# A nanobody against a putative 3-methyladenine DNA glycosylase

The site on this putative 3-methyladenine DNA glycosylase from Verrucomicrobiota poses a mixed chemical problem: hydrophobic strand residues and a tryptophan lie among charged helices and loops. A binder has to cover the greasy parts without stranding the charges beside them. All structures and binding effects here are computed, not measured.

Target: MPNVKSPAPLDRSFFEKDALSCARDLIGVTLEFKGCSGVLIETEAYREFGDEACHLFSRPSARAFAEKNPPGTAYVYLNYGVHWLANVLCRDPESGEVGLVLFRALEPVLGIEDMEERRGTEKRVQLCSGPGKLTAALGITQEHHETRYTERGGPILTRTPNNDAWEVETDIRVGISRAVDLPWRFLAKDHPGVSVRKGRVKIPNSNREKSRKK

Starting nanobody: EVQLQASGGGFVQPGGSLRLSCAASGYSSRFSSMGWFRQAPGKEREFVSAINEFVGGTTYYADSVKGRFTISRDNSKNTVYLQMNSLRAEDTATYYCAPAVIVYGGRVTPVYDYWGQGTQVTVSS

Predicted complex (target, then binder):
């Protein structure tokens, strides 16, 4: 009967690093909430400095959030009035730079029936293959904004054994209109559950002119 | 909280067969994918087999057991089986089941660090 050891949440120190390192290191980490869990297979990094796509660049409320909360705190917001998007705050102790890491996709692990009910589909690959899909699957909403992934009571992040076994590749970010060329989306290599496969991001022509490729 | 019970081990002669079972129970206990792992005394735990429901029930096997072992899952998807045929002395180990994911190149890693008591398989040499 007591054959199962609950994994401990990650410590705050995991998130005391720059956003790119944090987003990469989160691949293979497990997100757990309400008896459901999934392994992170796609993340995006957003930086406070020089990143016009980042809320920390453009929104006073996001900067206030980062000033009052420690690394490992949930930043959850409503996108297009329809989808909750879940991020985690990180902070590089050497530079002081804050960042946000967006969770974009999970491979579902546990609580499959509850996820299917919440999502209205039995197609496993579609349960958590997008940032709004995974929050719907796990039941993450505004209520969980400013909770800590490092503490029980809300959604938590836990270490998967053999986390170093994951091969991570990079691509450009999805669904942004600024800084469209930055390779700050991190993917578990060749994983079929990612929201957009490597090399398949579509950039409108007007957004291409903002590319640093010139 | 989810509980995993591996069973069906025993003592068998070389060339014999055994069938292991892994039952998952508890609230919201349906796993997407499950794996079998084994550990002999003084050795590190190693991967044996997995079934991945995320990609349509694809099965995976360690090279040392291919062609001899078959993993399967019942219709409820709460119980996973390992049919072990043509057993050899080197298959002697404690066998554990655990939730697993498939990483690049078809490698299988457990999701959680919990293993339970497992079930002992002993093949006399």
């Amino acid at each position: 009967m007591p054959n199962v050891k609950s994994p401990a949440p990650l410590d705050r120190s995991f998130f005391e690093k720059d956003a790119l390192s944090c987003a990469r290191d989160l691949i293979g980490v497990t997100l757990e909430f309400k008896g459901c869990s999934g392994v992170l297979i796609e993340t995006e990094a957003y930086r406070e400095f020089g990143d016009e796509a980042c809320h920390l660049f453009s929104r006073p409320s996001a900067r206030a959030f980062a000033e009052k909360n420690p690394p490992g705190t949930a930043y959850v917001y409503l996108n297009y009035g329809v989808h909750w998007l879940a991020n985690v705050l990180c902070r590089d102790p050497e530079s002081g730079e804050v960042g946000l890491v967006l969770f974009r996709a999970l491979e579902p692990v546990l609580g499959i029936e509850d996820m299917e009910e919440r999502r209205g589909t039995e197609k496993r690959v579609q349960l958590c293959s997008g940032p709004g899909k995974l929050t719907a699957a796990l039941g993450i909403t505004q209520e969980h904004h400013e909770t800590r992934y490092t503490e029980r009571g809300g959604p938590i992040l836990t270490r998967t054994p053999n986390n170093d076994a994951w091969e991570v590749e990079t691509d450009i970010r999805v669904g942004i209109s600024r800084a469209v060329d930055l390779p700050w989306r991190f993917l578990a290599k060749d994983h079929p559950g990612v929201s957009v496969r490597k090399g398949r991001v579509k950039i409108p022509n007007s957004n291409r002119e903002k590319s640093r490729k010139k | 909280e989810v509980q995993l019970q591996a069973s069906g081990g025993g003592f068998v002669q070389p060339g014999g067969s055994l069938r292991l079972s892994c039952a998952a129970s508890g609230y919201s206990s349906r796993f997407s994918s499950m794996g079998w792992f084994r550990q002999a005394p003084g050795k590190e735990r190693e991967f044996v087999s997995a079934i991945n429901e995320f990609v349509g029930g694809t099965t995976y096997y360690a090279d040392s057991v291919k062609g001899r072992f078959t993993i399967s899952r019942d219709n409820s998807k709460n119980t996973v089986y390992l049919q072990m045929n043509s057993l050899r002395a080197e298959d002697t180990a404690t066998y554990y089941c655990a939730p697993a994911v498939i990483v690049y190149g078809g490698r299988v890693t457990p999701v959680y660090d919990y293993w339970g008591q497992g079930t002992q398989v002993t093949v006399s040499s």

Numbering is sequential along each chain, not by an antibody scheme. Mutated residues are the nanobody's, and the residues they contact are the target's. Each round is compared with the parent, the best design so far.

## CDR1 and the CDR3 strand contacts

Round 1 pairs Y27L with S33T in CDR1, where Tyr27 grazes Asp114 and Ser33 grazes Glu107. The variant is predicted to bind about as well as the parent, which stays. Leu27 finds no steady partner and Thr33 remains marginal, so little seems to be at stake.

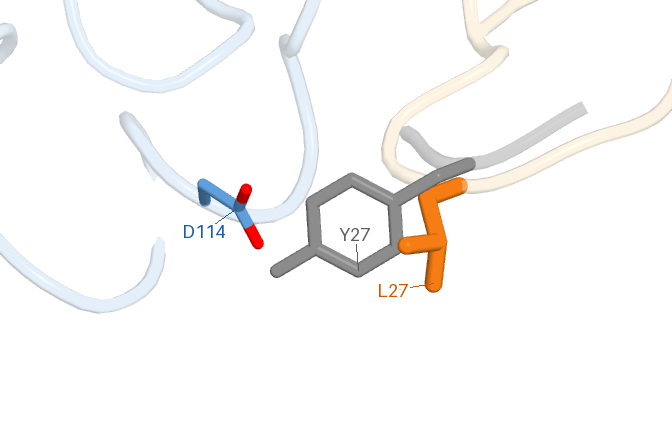
Y27L beside Asp114, with the old side chain gray, the new one orange and target residues blue. In every panel, a dashed line is a polar contact in that particular model; only those that persist from model to model count as bonds in the text.

Round 2 makes P99K and Y112W in CDR3. Pro99 brushes Val109, while Tyr112 lies against Pro7 and hydrogen-bonds to Ser37. The pair is predicted to weaken binding sharply. No reliable pose emerges, so losing the tyrosine hydroxyl or the proline's rigidity is only a possible cause.

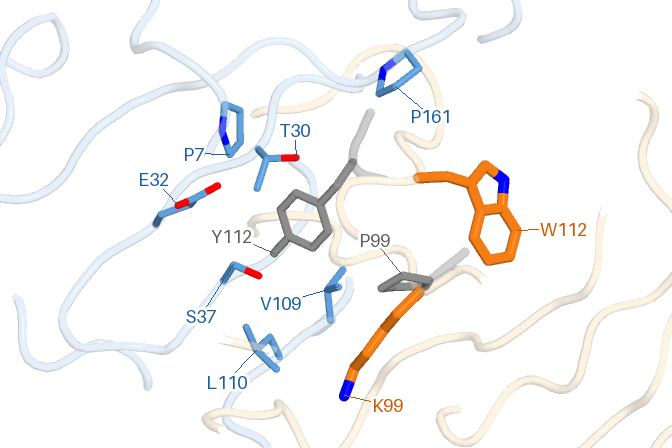
Y112W and P99K overlaid on the parent's pose, near target Pro7, Ser37 and Val109.

Round 3 combines Y112D, at that same tyrosine, with T109K, where Thr109 hydrogen-bonds to the Pro161 backbone. The variant is predicted to bind far worse. Again the pose is uncertain; both new charges may be costly to bury.

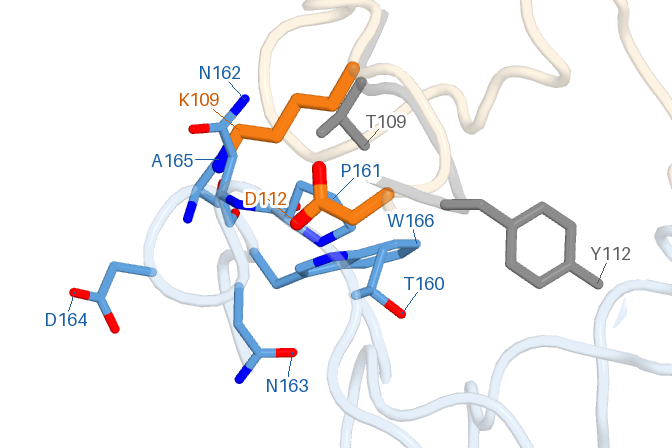
Y112D and T109K overlaid on the parent's pose, with target Thr160 through Trp166.

## Around target Val125 and Trp166

Round 4 brings S32I and F54L. Ser32 hydrogen-bonds to the Pro108 and Val109 backbone, and Phe54 in CDR2 spreads across Glu107, Pro108, Arg124, Val125 and His191 through Gly193. This design is predicted to bind better and becomes the parent. Ile32 packs against Pro108, Ile112 and Arg124, while Leu54 leaves the His191 loop and gains a backbone hydrogen bond with Val125. The smaller residue may let CDR2 settle closer, since nanobody Asn52 and Glu53 now engage target Glu107 and Arg124.

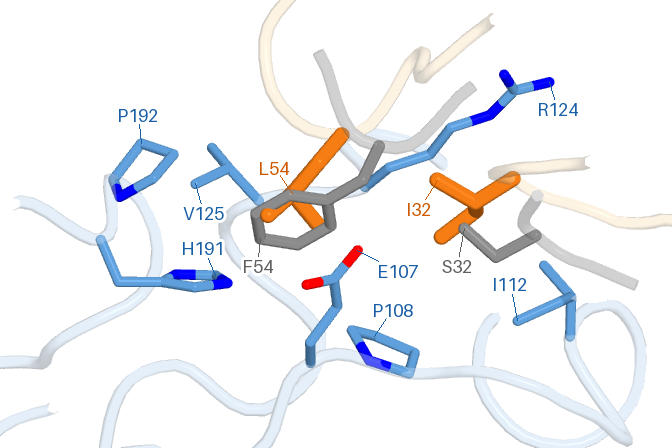
F54L and S32I among target Pro108, Ile112, Arg124 and Val125.

In round 5, Y27R and T109I replace residues that now hydrogen-bond to Asp114 and Asn162, respectively. Together they are predicted to stabilize the complex, and both carry forward. Arg27 forms a salt bridge with Asp114, and Ile109 rests on Trp166. Charge pairing and covering an aromatic face could each explain the gain.

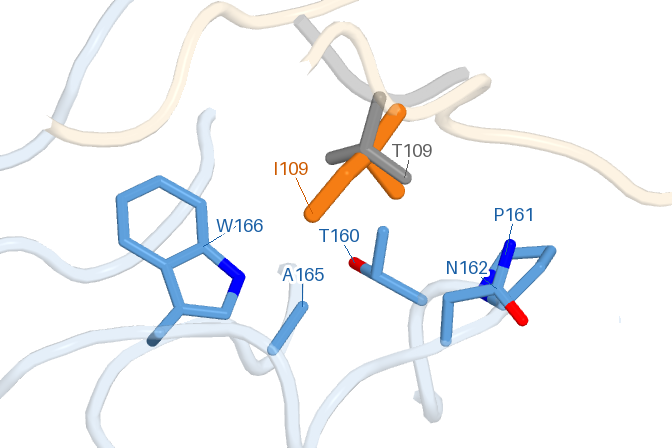
T109I beside target Pro161, Asn162 and Trp166.

Round 6 tries L54Y and R107H, where Leu54 holds Val125 and Arg107 leans on Ala165. The combination is predicted to weaken binding. Tyr54 reaches the His191 loop but loses the backbone bond to Val125, and His107 has no lasting contact. A ring may hold CDR2 too far out.

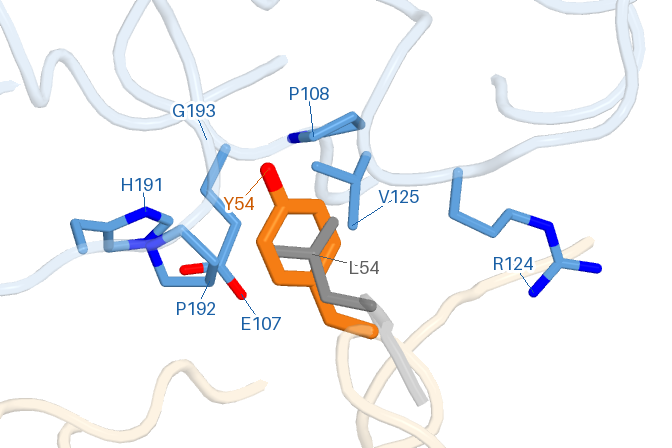
L54Y among target Glu107, Val125 and His191.

Round 7 puts the same L54Y with S28P; Ser28 hydrogen-bonds to the Asp114 backbone. This variant is predicted to bind worse. Proline has no hydroxyl and makes no steady contact, and Tyr54 again gives up the Val125 bond, so either could be responsible.

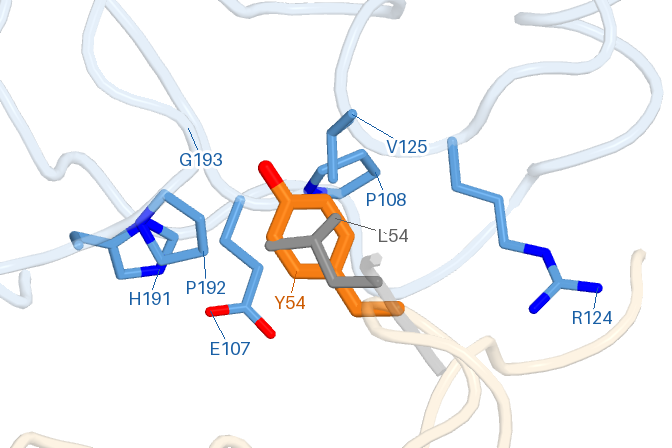
L54Y near target Pro108, Arg124 and Val125.

## Target Asp114, the Pro161 loop and the strands

Round 8 applies R27Y, at the Asp114 salt bridge, and P110G, at a proline skimming Thr160 through Asn162. These are predicted to destabilize the complex greatly. Tyr27 hydrogen-bonds to Asp114, but the pose shifts and the nanobody's N-terminus loses contacts. Earlier parents tolerate Tyr27, which casts suspicion on glycine loosening CDR3.

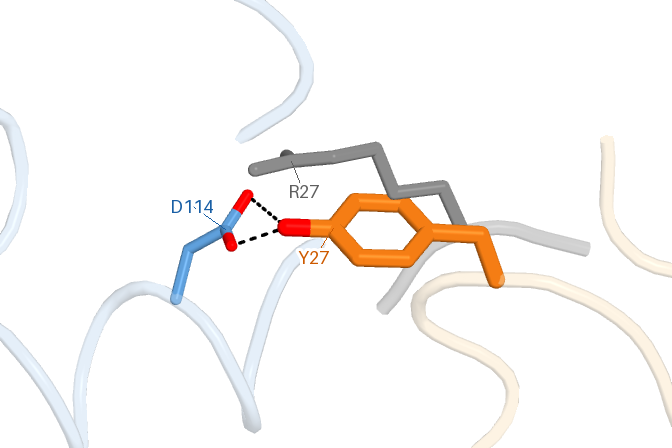
R27Y beside target Asp114.

Round 9 changes that lightly contacting proline with P110E, and adds I109V, where Ile109 covers Trp166. The result is predicted to bind much worse. The shorter valine only grazes Trp166, and Glu110 finds no charged partner. Lost packing and lost rigidity may both contribute.

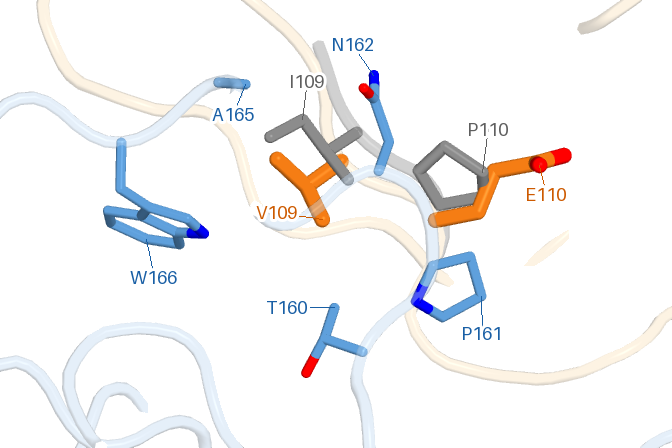
I109V and P110E along target Thr160, Pro161 and Trp166.

Round 10 tests S28T and P99S, with Ser28 bonded to the Asp114 backbone and Pro99 just reaching Val109 and Leu110. The pair is predicted to weaken binding severely. There is no dependable pose to interpret, though Pro99 may matter more for loop shape than for contact.

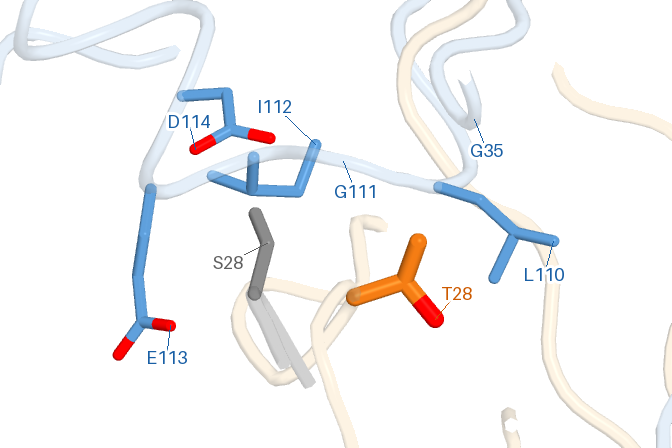
S28T overlaid on the parent's pose, near target Gly111 through Asp114.

Round 11 makes L54V and V111L. Leu54 contacts Glu107, Pro108 and Val125, while Val111 sits on Val39 and Val109. This design is predicted to bind far worse. Val54 keeps only its packing on Val125, and Leu111 extends to Thr160. Plausibly one is too short and the other too bulky.

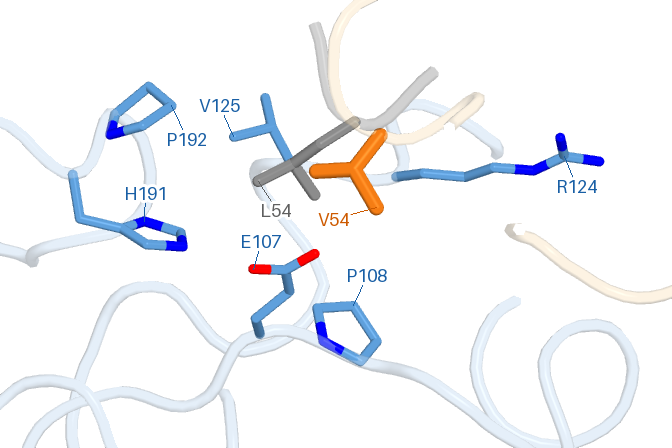
L54V near target Glu107, Pro108 and Val125.

Round 12 joins F31V to I32S. Phe31 only skims Val109, Ile112 and Arg124, and Ile32 packs against Pro108, Ile112 and Arg124. The mutations are predicted to strengthen binding, giving a new parent. Val31 settles on Leu110, while Ser32 regains its backbone bond with Val109 and hydrogen-bonds to Arg124. Smaller side chains probably let CDR1 fit the strand more closely. Leu54 loses its Val125 backbone bond, so that bond appears dispensable.

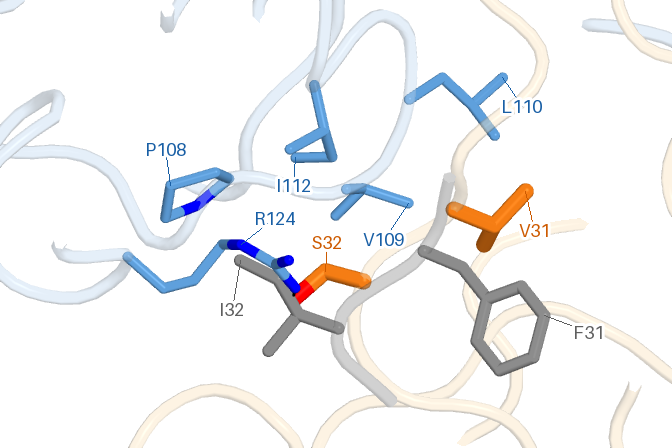
I32S and F31V against target Val109, Leu110 and Arg124.

## The target's N-terminus and charged rim

Round 13 introduces Y112R and Y114E. Tyr112 contacts Val4, Pro7 and Leu110 and hydrogen-bonds to Ser37; Tyr114 lies along Lys5. The exchange is predicted to destabilize the complex. Arg112 keeps Pro7 and pairs with Glu32, while Glu114 holds nothing steadily. A salt bridge apparently cannot repay the lost aromatic packing.

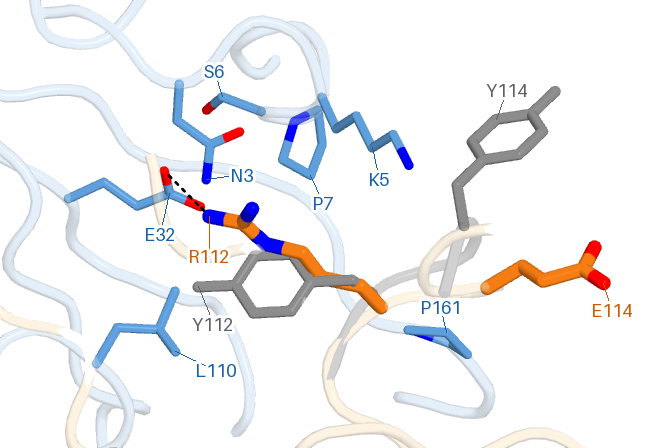
Y112R and Y114E near target Lys5, Pro7 and Glu32.

Round 14 uses S28L and Y104F, removing hydroxyls from the serine bonded to the Asp114 backbone and the tyrosine against Lys189 and Asp190. The variant is predicted to bind worse. Leu28 packs on Gly35, Gly111 and Asp114, and Phe104 keeps the tyrosine's partners, making the lost serine bond the likelier cause.

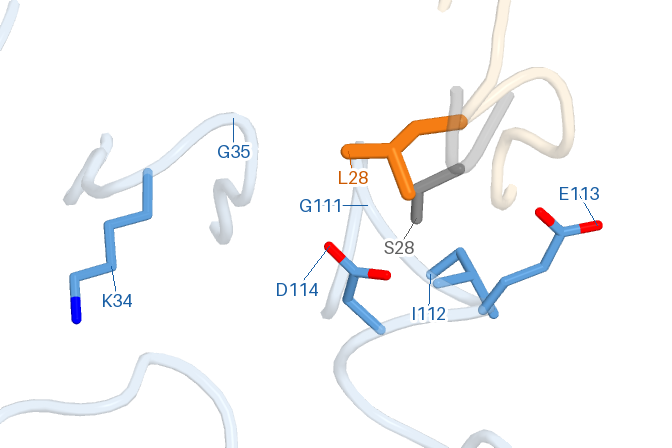
S28L among target Gly35, Gly111 and Asp114.

Round 15 makes R30H and V31W. Arg30 contacts Ile112 and Glu113 and forms a salt bridge with Glu116, despite the target's Arg124 nearby; Val31 touches Leu110. The pair is predicted to weaken binding. His30 hydrogen-bonds to Glu113 but loses the salt bridge. Trp31 keeps Leu110, though its bulk may disturb nanobody Ser32, whose bond to target Arg124 disappears.

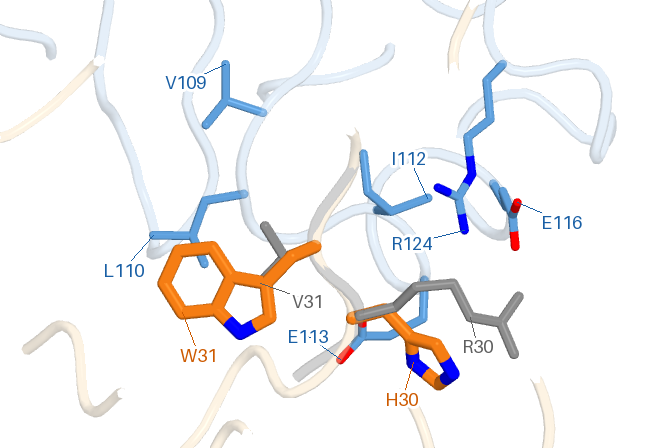
R30H and V31W near target Leu110, Glu113 and Glu116.

Round 16 combines S28K, at the serine holding the Asp114 backbone, with L54Y, where Leu54 now touches Glu107, Arg124, Val125 and Pro192. This design is predicted to bind worse. Lys28 merely packs against Glu113, and Tyr54 reaches His191. The missing serine bond or the larger ring could account for it.

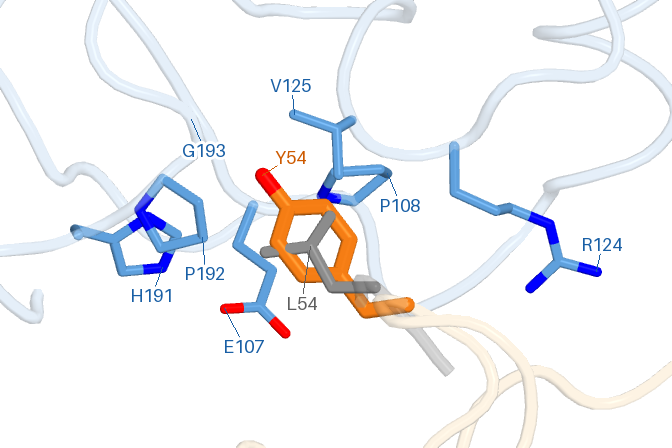
L54Y among target Arg124, Val125 and His191.

Round 17 replaces that serine through S28R, alongside V103D, where Val103 rests on Trp166. These are predicted to destabilize the complex. Arg28 trades the backbone bond for a salt bridge with Asp114, while Asp103 stays against Trp166, probably a poor home for a carboxylate.

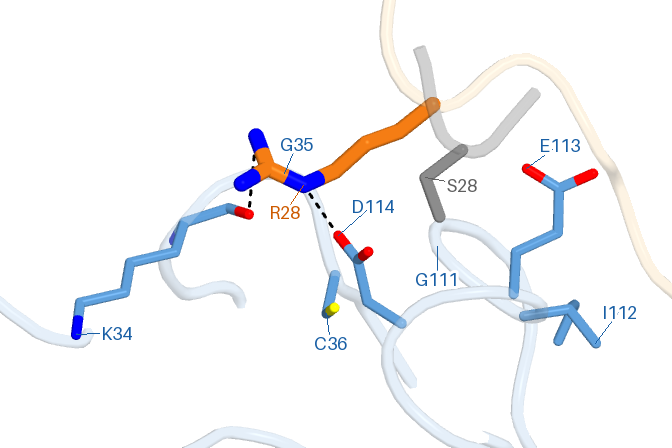
S28R near target Glu113 and Asp114.

Round 18 pairs S33R with Y104E. Ser33 grazes Glu107, and Tyr104 packs against Lys189 and Asp190. The variant is predicted to bind far worse. Arg33 forms a salt bridge with Glu107, but nanobody Leu54 loses its contact there, and Glu104 lands near Glu167. Crowding and repulsion may outweigh the new pairing.

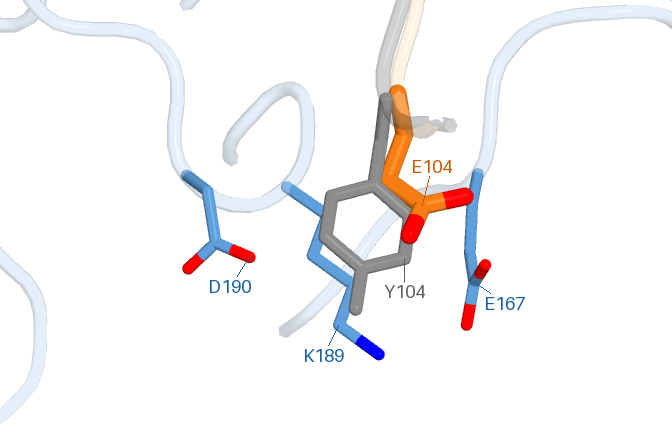
Y104E among target Glu167, Lys189 and Asp190.

## The interface as a whole

The best design comes from round 12 and carries Y27R, F31V, F54L and T109I. It is predicted to bind far better than the start, with a confidently modelled interface.

Final nanobody: EVQLQASGGGFVQPGGSLRLSCAASGRSSRVSSMGWFRQAPGKEREFVSAINELVGGTTYYADSVKGRFTISRDNSKNTVYLQMNSLRAEDTATYYCAPAVIVYGGRVIPVYDYWGQGTQVTVSS

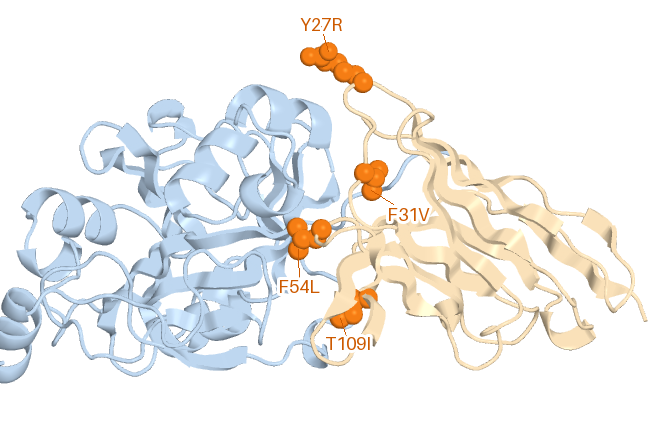
The final complex, with the target pale blue, the nanobody pale orange and side chains that differ from the start as orange spheres.

Because mutations come in pairs, individual preferences are inferences. In CDR1, the predictions favor Ser28 for the target's Asp114 backbone, Arg30 for its Glu116, and compact Val31 and Ser32 along its Val109 and Leu110. Arg27 is less certain, since its salt bridge is not among the final contacts. In CDR2, they favor a medium aliphatic residue, Leu54, against target Val125.

In CDR3, they favor hydrophobic Val103 and Ile109 on target Trp166, Val111 on the strands, and tyrosines at 104, 112 and 114, with Tyr112 supplying both packing and a hydrogen bond. They argue against replacing Pro99 or Pro110, enlarging positions 28 and 31, placing an acid near target Glu167, or trading good packing for a salt bridge.